The target is a DUF357 domain-containing protein.

Target sequence: MNQRERIEKDLTMFEERLEKIDLSRASKIVFIAVAMAKQYHSDAKYYLEKKDYFTAFGCINYAHGLLDAHLKIKNKKEKKKKG

Starting nanobody, numbered sequentially along the chain: EVQLVESGGGLVQPGGSLRLSCAASGRTDEIRNMAWFRQAPGQEREFVAGILLVVELTLYADSVRGRFTNSRDNSKNTLYLQMNSLRAEDTAVYYCAAQLRGGKIDLEDPEAYAYWGQGTLVTVSS

Modelled complex:
Amino acid sequence: MNQRERIEKDLTMFEERLEKIDLSRASKIVFIAVAMAKQYHSDAKYYLEKKDYFTAFGCINYAHGLLDAHLKIKNKKEKKKKG
Amino acid sequence: EVQLVESGGGLVQPGGSLRLSCAASGRTDEIRNMAWFRQAPGQEREFVAGILLVVELTLYADSVRGRFTNSRDNSKNTLYLQMNSLRAEDTAVYYCAAQLRGGKIDLEDPEAYAYWGQGTLVTVSS
């Protein structure tokens, strides 16, 4: 998988992950973090079009990292409620 | 390169309103976020309001929340700051700033911004 194809896969995966997030009752911090992630996703698409794969890859990985942090916090709270 | 030009500053009475404009030109497709900062005499430059342009998320300093509103005219690459219920402590030079795509987002840190306008003076006094 070349650099463009890898970045395109990560962009698509981000969009799929974003569709599963319910922001309707999210805290202010979570809402801002997801907004930042969306902005980095847009930056990745911008730099992919410019063939700046290093910057594009950095942006999309950071976007995924912001979603990972949200999901980890949510899963921890759900386990405490069940415990 | 990006150029930012502020306008709309002036003298206003307490309780009054002003609208500041920041026109962006040059390579504006590289701009990810814009912000307003202000600096009163003898003070450090402080964050007022910022916006992430694609998602249109606006954040405000606590001191201006509920009184100031960011808005945009995308067709003119212009950011506006509507300032209502002005107070003497709002007296400052107001600067428009822009941060480029790709770097870490830090809306409140003036060091994160690559481009700055020359500023527009707002004086609130009776």
């Amino acid at each position: 998988m070349n650099q463009r194809e890898r970045i395109e896969k990560d962009l698509t995966m981000f969009e799929e992950r974003l569709e599963k997030i319910d922001l309707s009752r999210a805290s202010k911090i979570v809402f801002i973090a997801v907004a930042m992630a969306k902005q980095y996703h847009s930056d990745a698409k911008y730099y992919l079009e410019k063939k700046d794969y290093f910057t594009a890859f950095g942006c999309i990985n950071y976007a995924h990292g912001l979603l990972d942090a949200h999901l980890k916090i949510k899963n921890k709270k759900e386990k405490k409620k069940k415990g | 390169e990006v150029q930012l030009v502020e306008s709309g500053g002036g003298l206003v009475q307490p309780g009054g309103s002003l609208r500041l404009s920041c026109a962006a030109s040059g390579r504006t497709d590289e701009i990810r976020n814009m912000a307003w900062f202000r600096q009163a005499p003898g003070q450090e430059r402080e964050f007022v309001a910022g916006i992430l342009l694609v998602v249109e998320l606006t954040l405000y300093a606590d001191s201006v929340r509920g009184r100031f509103t960011n808005s945009r005219d995308n067709s003119k690459n212009t950011l506006y700051l509507q300032m209502n219920s002005l107070r003497a402590e709002d007296t400052a030079v107001y600067y428009c700033a822009a941060q480029l795509r790709g770097g870490k987002i830090d809306l409140e840190d003036p060091e994160a911004y690559a481009y700055w306008g020359q500023g527009t003076l707002v004086t609130v006094s009776s």

All structures and binding outcomes here come from computation, and none has been measured.

## Mutant 1

R101F/G102S/I105N, all in the binder's CDR3, ranks lower than the starting design, which remains the baseline. Phenylalanine cannot reproduce Arg101's salt bridge to target Asp43 or its hydrogen bond to Ser42. Asn105 gives up isoleucine's packing against target Met36, Gln39 and Tyr40. New contacts, including Ser102's with target Tyr40, apparently fail to compensate.

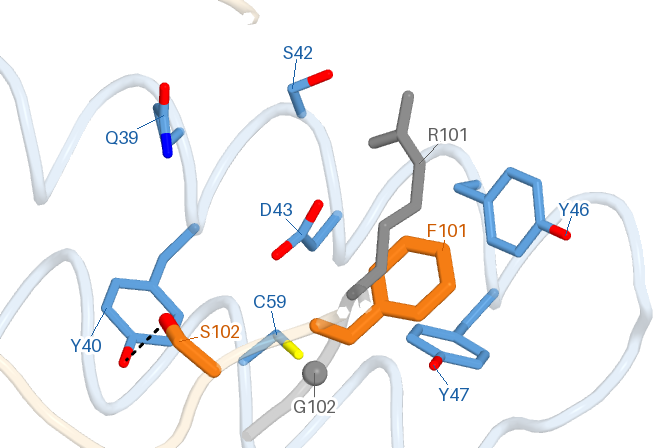
R101F and G102S near target Tyr40, Asp43 and Tyr47, with old side chains gray, new ones orange and target residues blue. Throughout, dashed lines are the polar contacts of just the one model drawn; some don't hold up in repeat predictions, and the text doesn't count them.

## Mutant 2

R32Y/V54Y/K104E ranks far lower than the baseline. It removes CDR1 Arg32's salt bridge to target Asp43, enlarges a CDR2 side chain lying against target Gln39 and Ser42, and reverses a CDR3 charge. Crowding at position 54 is plausible, but the mutant cannot be placed reliably enough to tell.

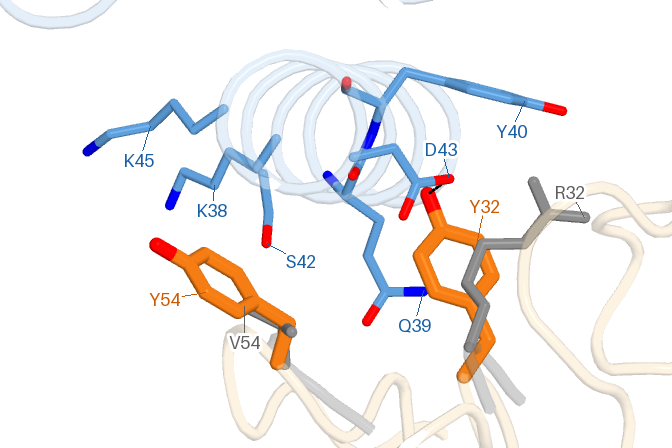
R32Y and V54Y beside target Gln39, Ser42 and Asp43.

## Mutant 3

With E30Y/L52T/L57M, the modelled interface deteriorates. Tyr30 in CDR1 settles against target Tyr46, and Thr52 in CDR2 against target Gln39. However, Met57 loses leucine's hydrophobic contact with target Ile32, and the binder's Val54 loses its backbone hydrogen bond to target Gln39. These losses may outweigh the added packing.

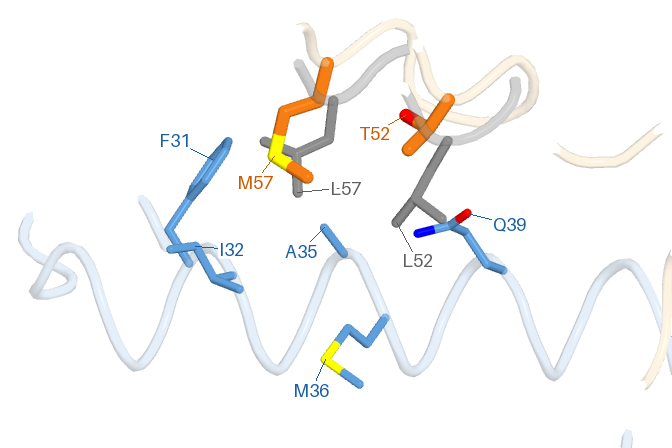
L57M and L52T with target Ile32, Met36 and Gln39.

## Mutant 4

V55L/L59N/K104R is predicted to bind much more weakly. In the baseline, CDR2 Val55 fits against target Ala35 and Lys38, while Leu59 and CDR3 Lys104 only graze the target. A longer side chain at 55 may not fit, though no dependable structure emerges to separate the mutations.

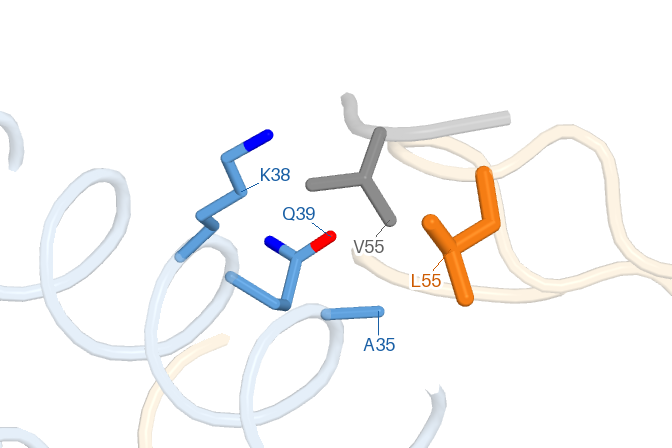
V55L next to target Ala35, Lys38 and Gln39.

## Mutant 5

G102S/G103Q/I105R ranks lower, and its placement is uncertain. The baseline's CDR3 glycines make backbone hydrogen bonds with target Asp43 and Tyr40, and added side chains could alter that loop shape. Arg105 also brings a charge to where isoleucine meets target Met36 and Tyr40, probably a poor match for those largely nonpolar side chains.

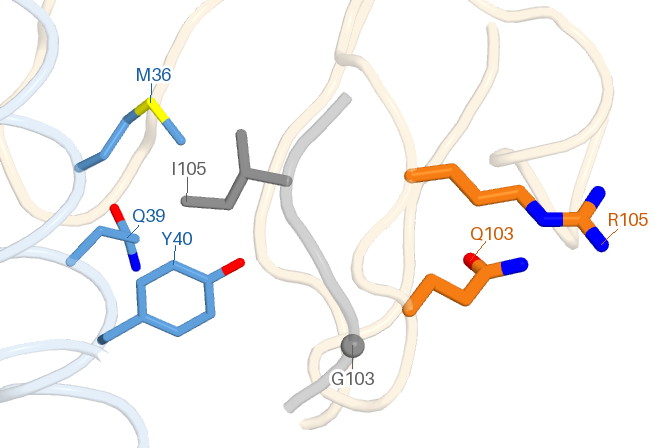
I105R and G103Q laid onto the baseline pose, near target Met36, Gln39 and Tyr40.

## Mutant 6

E30F/L52D/I105T ranks far below the baseline, with no convincing bound arrangement. The binder's Leu52 and Ile105 both lie near target Met36, so making one charged and the other small and polar may strip away its hydrophobic cover. The effect of Phe30 in CDR1 is unknown.

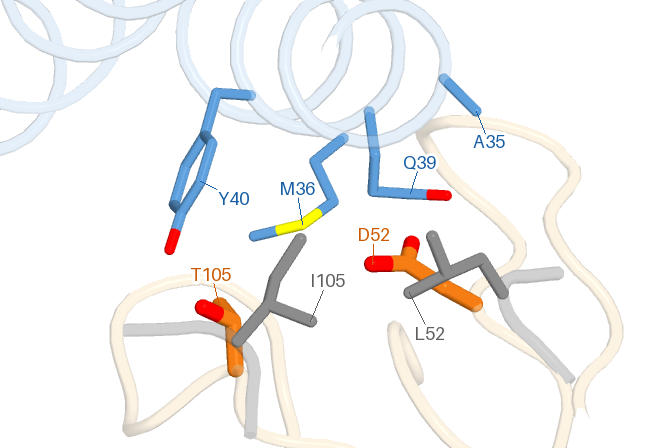
I105T and L52D overlaid on the baseline pose, beside target Ala35, Met36 and Tyr40.

## Mutant 7

For L57Y/G102H/I105W, predicted binding is weaker. Each new ring finds a partner: Tyr57 meets target Phe31, His102 hydrogen-bonds to target Tyr47, and Trp105 reaches target Ile32. Yet backbone hydrogen bonds disappear at binder positions 54, 101 and 105, suggesting that the extra bulk unseats the loops.

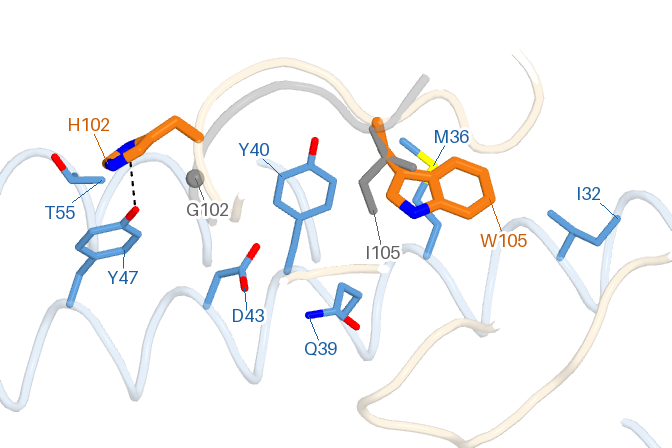
I105W and G102H among target Ile32, Met36, Tyr40 and Tyr47.

## Mutant 8

R32H/L52W/L53H ranks much lower. Histidine, shorter and mostly neutral, is unlikely to keep Arg32's salt bridge to target Asp43. In CDR2, rigid rings replace leucines that skim target Gln39 and may crowd it, but the modelled complex is too uncertain to confirm this.

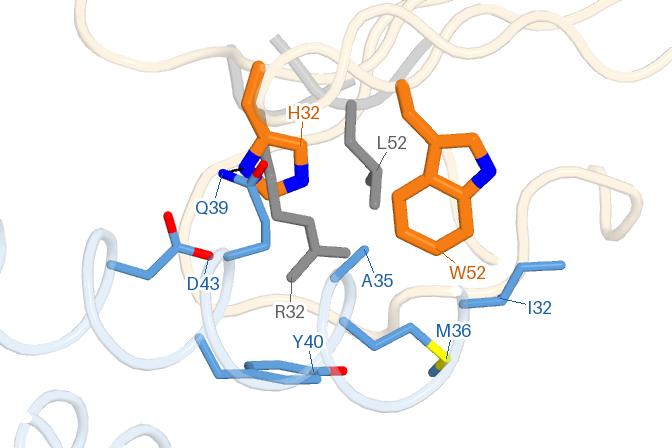
R32H and L52W near target Met36, Gln39 and Asp43.

## Mutant 9

R32G/K104F/E111S ranks higher and becomes the baseline. The contacts do not explain the gain: Gly32 gives up arginine's packing and its salt bridge to target Asp43, Phe104 only brushes target Tyr40, and position 111 has no persistent target contact before or after. The CDR1 salt bridge appears dispensable, so its loss alone is unlikely to explain mutants 2 and 8.

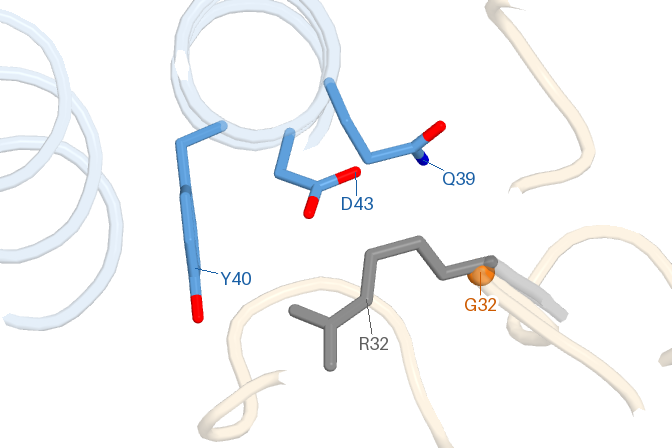
R32G alongside target Gln39, Tyr40 and Asp43.

## Mutant 10

With L57Q/G102E/F104T, the modelled interface deteriorates sharply. Gln57 keeps leucine's contacts with target Ile32 and Ala35, and Thr104 stays peripheral. Glu102, however, loses glycine's backbone hydrogen bond to target Asp43 and brings a like charge near it, a plausible penalty. The binder's Asp29 also loses its hydrogen bond to target Tyr46.

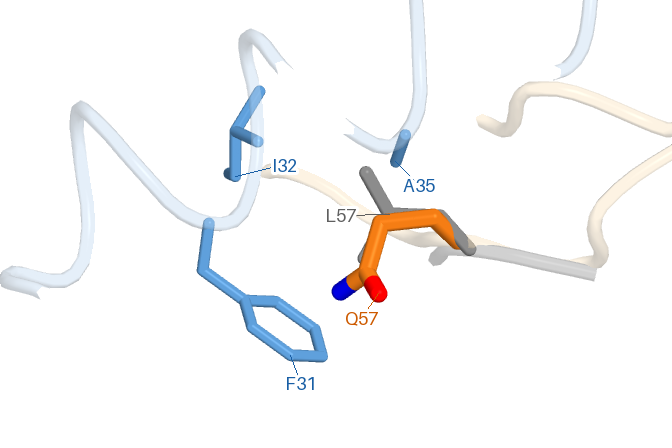
L57Q with target Phe31, Ile32 and Ala35.

## Mutant 11

G32T/L53Y/G103M is predicted to bind more weakly. Thr32 gains a hydrogen bond to target Gln39, Tyr53 remains marginal, and Met103 preserves the backbone bond to target Tyr40. Apart from the binder's Leu57 slipping off target Ala35, the contacts offer little explanation.

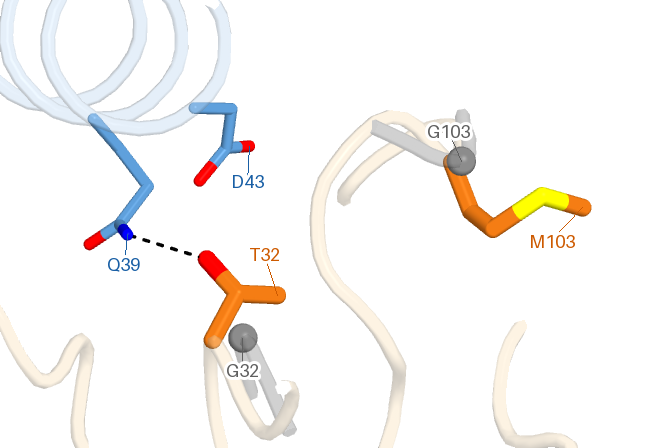
G32T and G103M near target Gln39 and Asp43.

## Mutant 12

V54A/G103T/Y113F improves the modelled interface, and all three mutations carry forward. Ala54 sheds valine's packing against target Gln39 and Ser42 but keeps its backbone hydrogen bond to Gln39, and neighbouring binder residue Leu53 gains one too. The smaller side chain may let CDR2 sit closer. Thr103 retains the backbone bond to target Tyr40 and Phe113 makes no lasting target contact, though either could contribute.

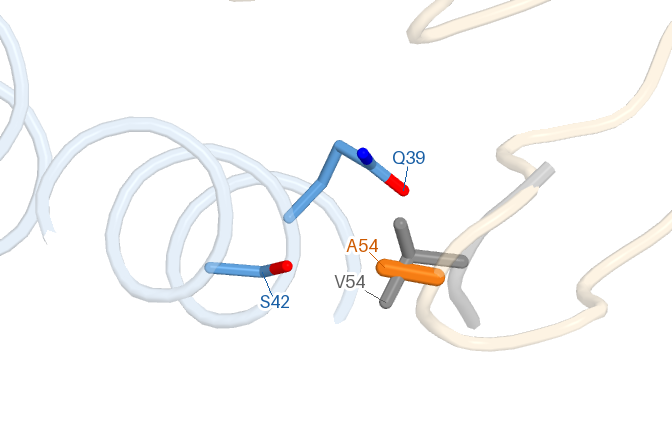
V54A beside target Gln39 and Ser42.

## Mutant 13

D29Y/G32L/V55T ranks far lower than the new baseline and yields no trustworthy complex. Tyr29 removes the charge that pairs with target Lys50. Leu32 adds bulk where glycine's backbone bonds to target Gln39, and Thr55 puts a hydroxyl where valine rests against target Lys38. Any of these could be costly.

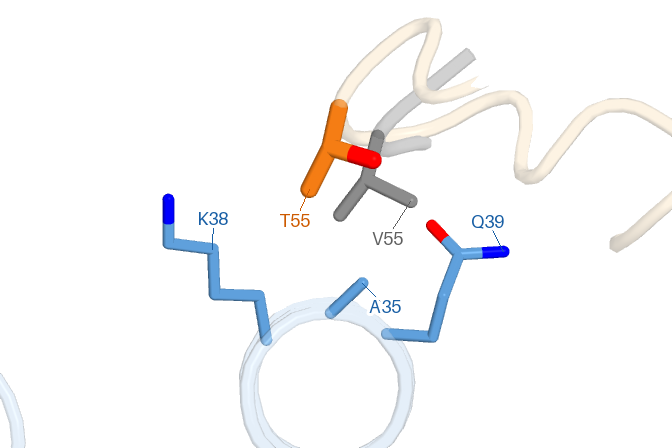
V55T with target Ala35, Lys38 and Gln39.

## Mutant 14

G102W/T103M/I105L is expected to bind far more weakly. Trp102 spreads across a target patch including Tyr40, Tyr47, Cys59 and Tyr62, and all three positions keep their backbone bonds. Meanwhile, target Gln39 loses both its packing with binder residue 105 and its hydrogen bond to binder Leu53. The fit around Gln39 may matter more than added surface.

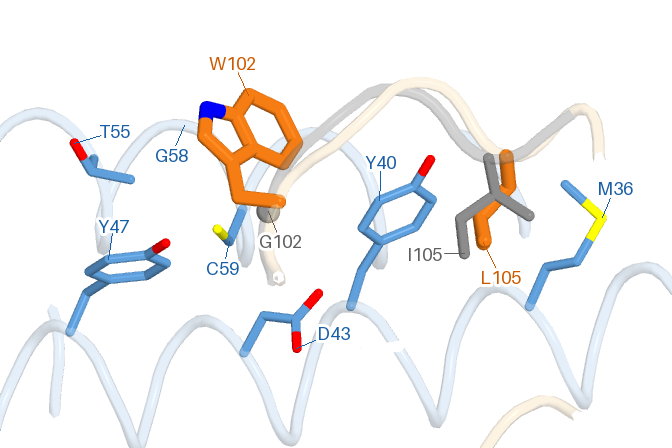
G102W and I105L among target Met36, Tyr40, Tyr47 and Cys59.

## Mutant 15

L52Q/F104H/I105V makes the modelled interface deteriorate markedly. Polar Gln52 loses leucine's contact with target Ala35, His104 only grazes target Tyr62 where phenylalanine lies against it, and the shorter Val105 no longer covers target Met36 and Gln39. Thinner hydrophobic packing is the likely cause.

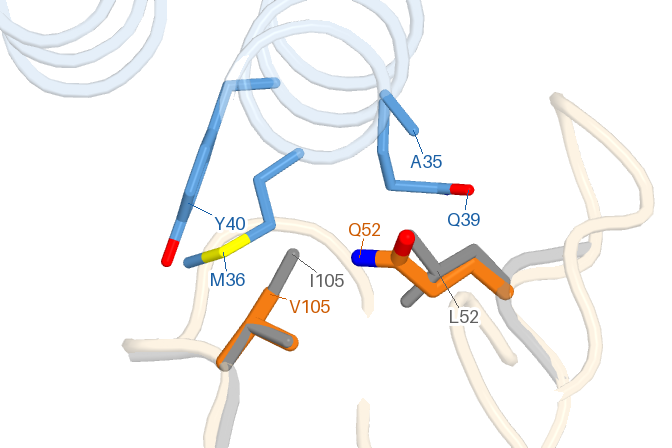
I105V and L52Q near target Ala35, Met36, Gln39 and Tyr40.

## Mutant 16

Q99M/L100K/F104R is predicted to bind more tightly and becomes the baseline. Arg104 preserves the contact with target Tyr62, as arginine's flat, charged end can do against an aromatic ring. Positions 99 and 100 have no stable target contact, while binder Asn33 and Ala54 now nestle against target Gln39. A shift in loop seating may help, but no single mutation can be credited.

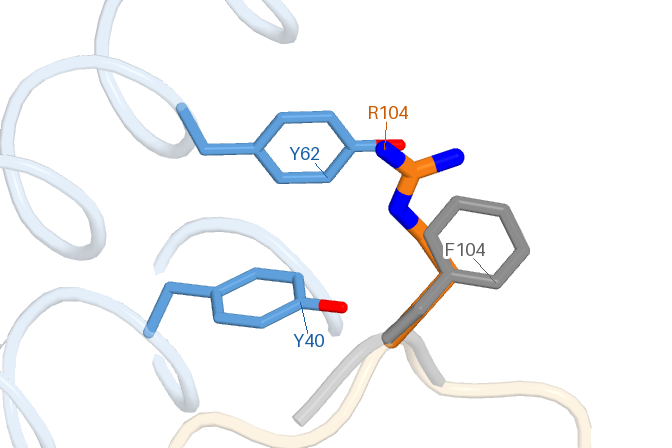
F104R beside target Tyr40 and Tyr62.

## Mutant 17

L57V/R101S/R104Y ranks far lower, with no well-defined binding mode. Serine lacks the charge and reach with which Arg101 engages target Ser42, Asp43, Tyr46 and Tyr47. That loss, shared with mutant 1, is the leading suspect, although shortening the peripheral Leu57 or changing the partner of target Tyr62 could also matter.

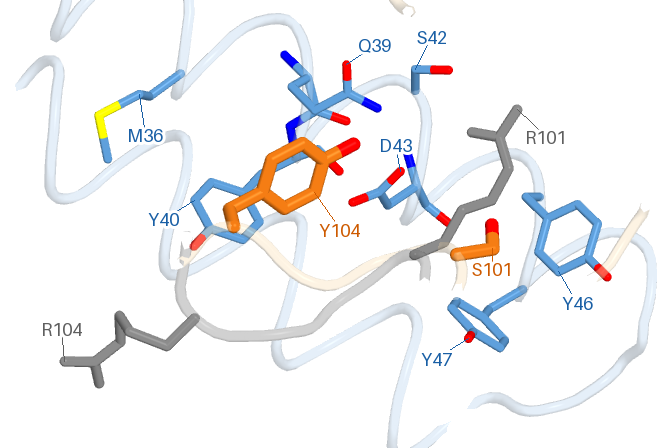
R101S and R104Y placed on the baseline pose, near target Tyr40, Asp43 and Tyr46.

## The resulting design

The best design is mutant 16, which ranks far higher than the start and carries R32G/V54A/Q99M/L100K/G103T/K104R/E111S/Y113F.

Final sequence: EVQLVESGGGLVQPGGSLRLSCAASGRTDEIGNMAWFRQAPGQEREFVAGILLAVELTLYADSVRGRFTNSRDNSKNTLYLQMNSLRAEDTAVYYCAAMKRGTRIDLEDPSAFAYWGQGTLVTVSS

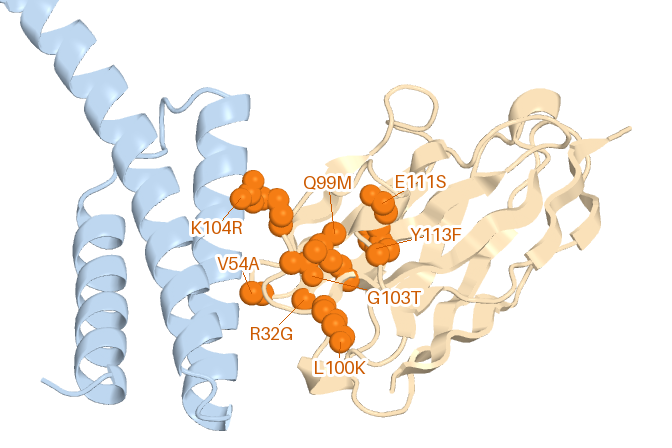
The final complex, with the target pale blue, the binder pale orange and side chains that differ from the start as orange spheres.

## What the predictions favor

On this helical target face, the predictions favor a CDR3 built around Arg101, Gly102 and Ile105. Arginine supplies a long, positive side chain for target Asp43 and the nearby tyrosines. Glycine offers a backbone bond to Asp43 without bulk, and isoleucine provides branched hydrophobic cover for target Met36, Gln39 and Tyr40. Every mutant altering these positions ranks lower, though always with other mutations present. Binder positions 103 and 104 are more tolerant, accepting threonine and arginine respectively.

Around target Gln39, the favored binder has small residues at 32 and 54, with backbone hydrogen bonds from Gly32, Leu53 and Ala54. Nonpolar Leu52, Val55 and Leu59 cover target Ala35, Met36, Lys38 and Ile32, while the binder's acidic Asp29 pairs with target Tyr46 and Lys50.

The predictions argue against large rings at binder positions 52 to 54 or 102, polar replacements for Leu52 or Ile105, and trading backbone hydrogen bonds for extra side-chain contact.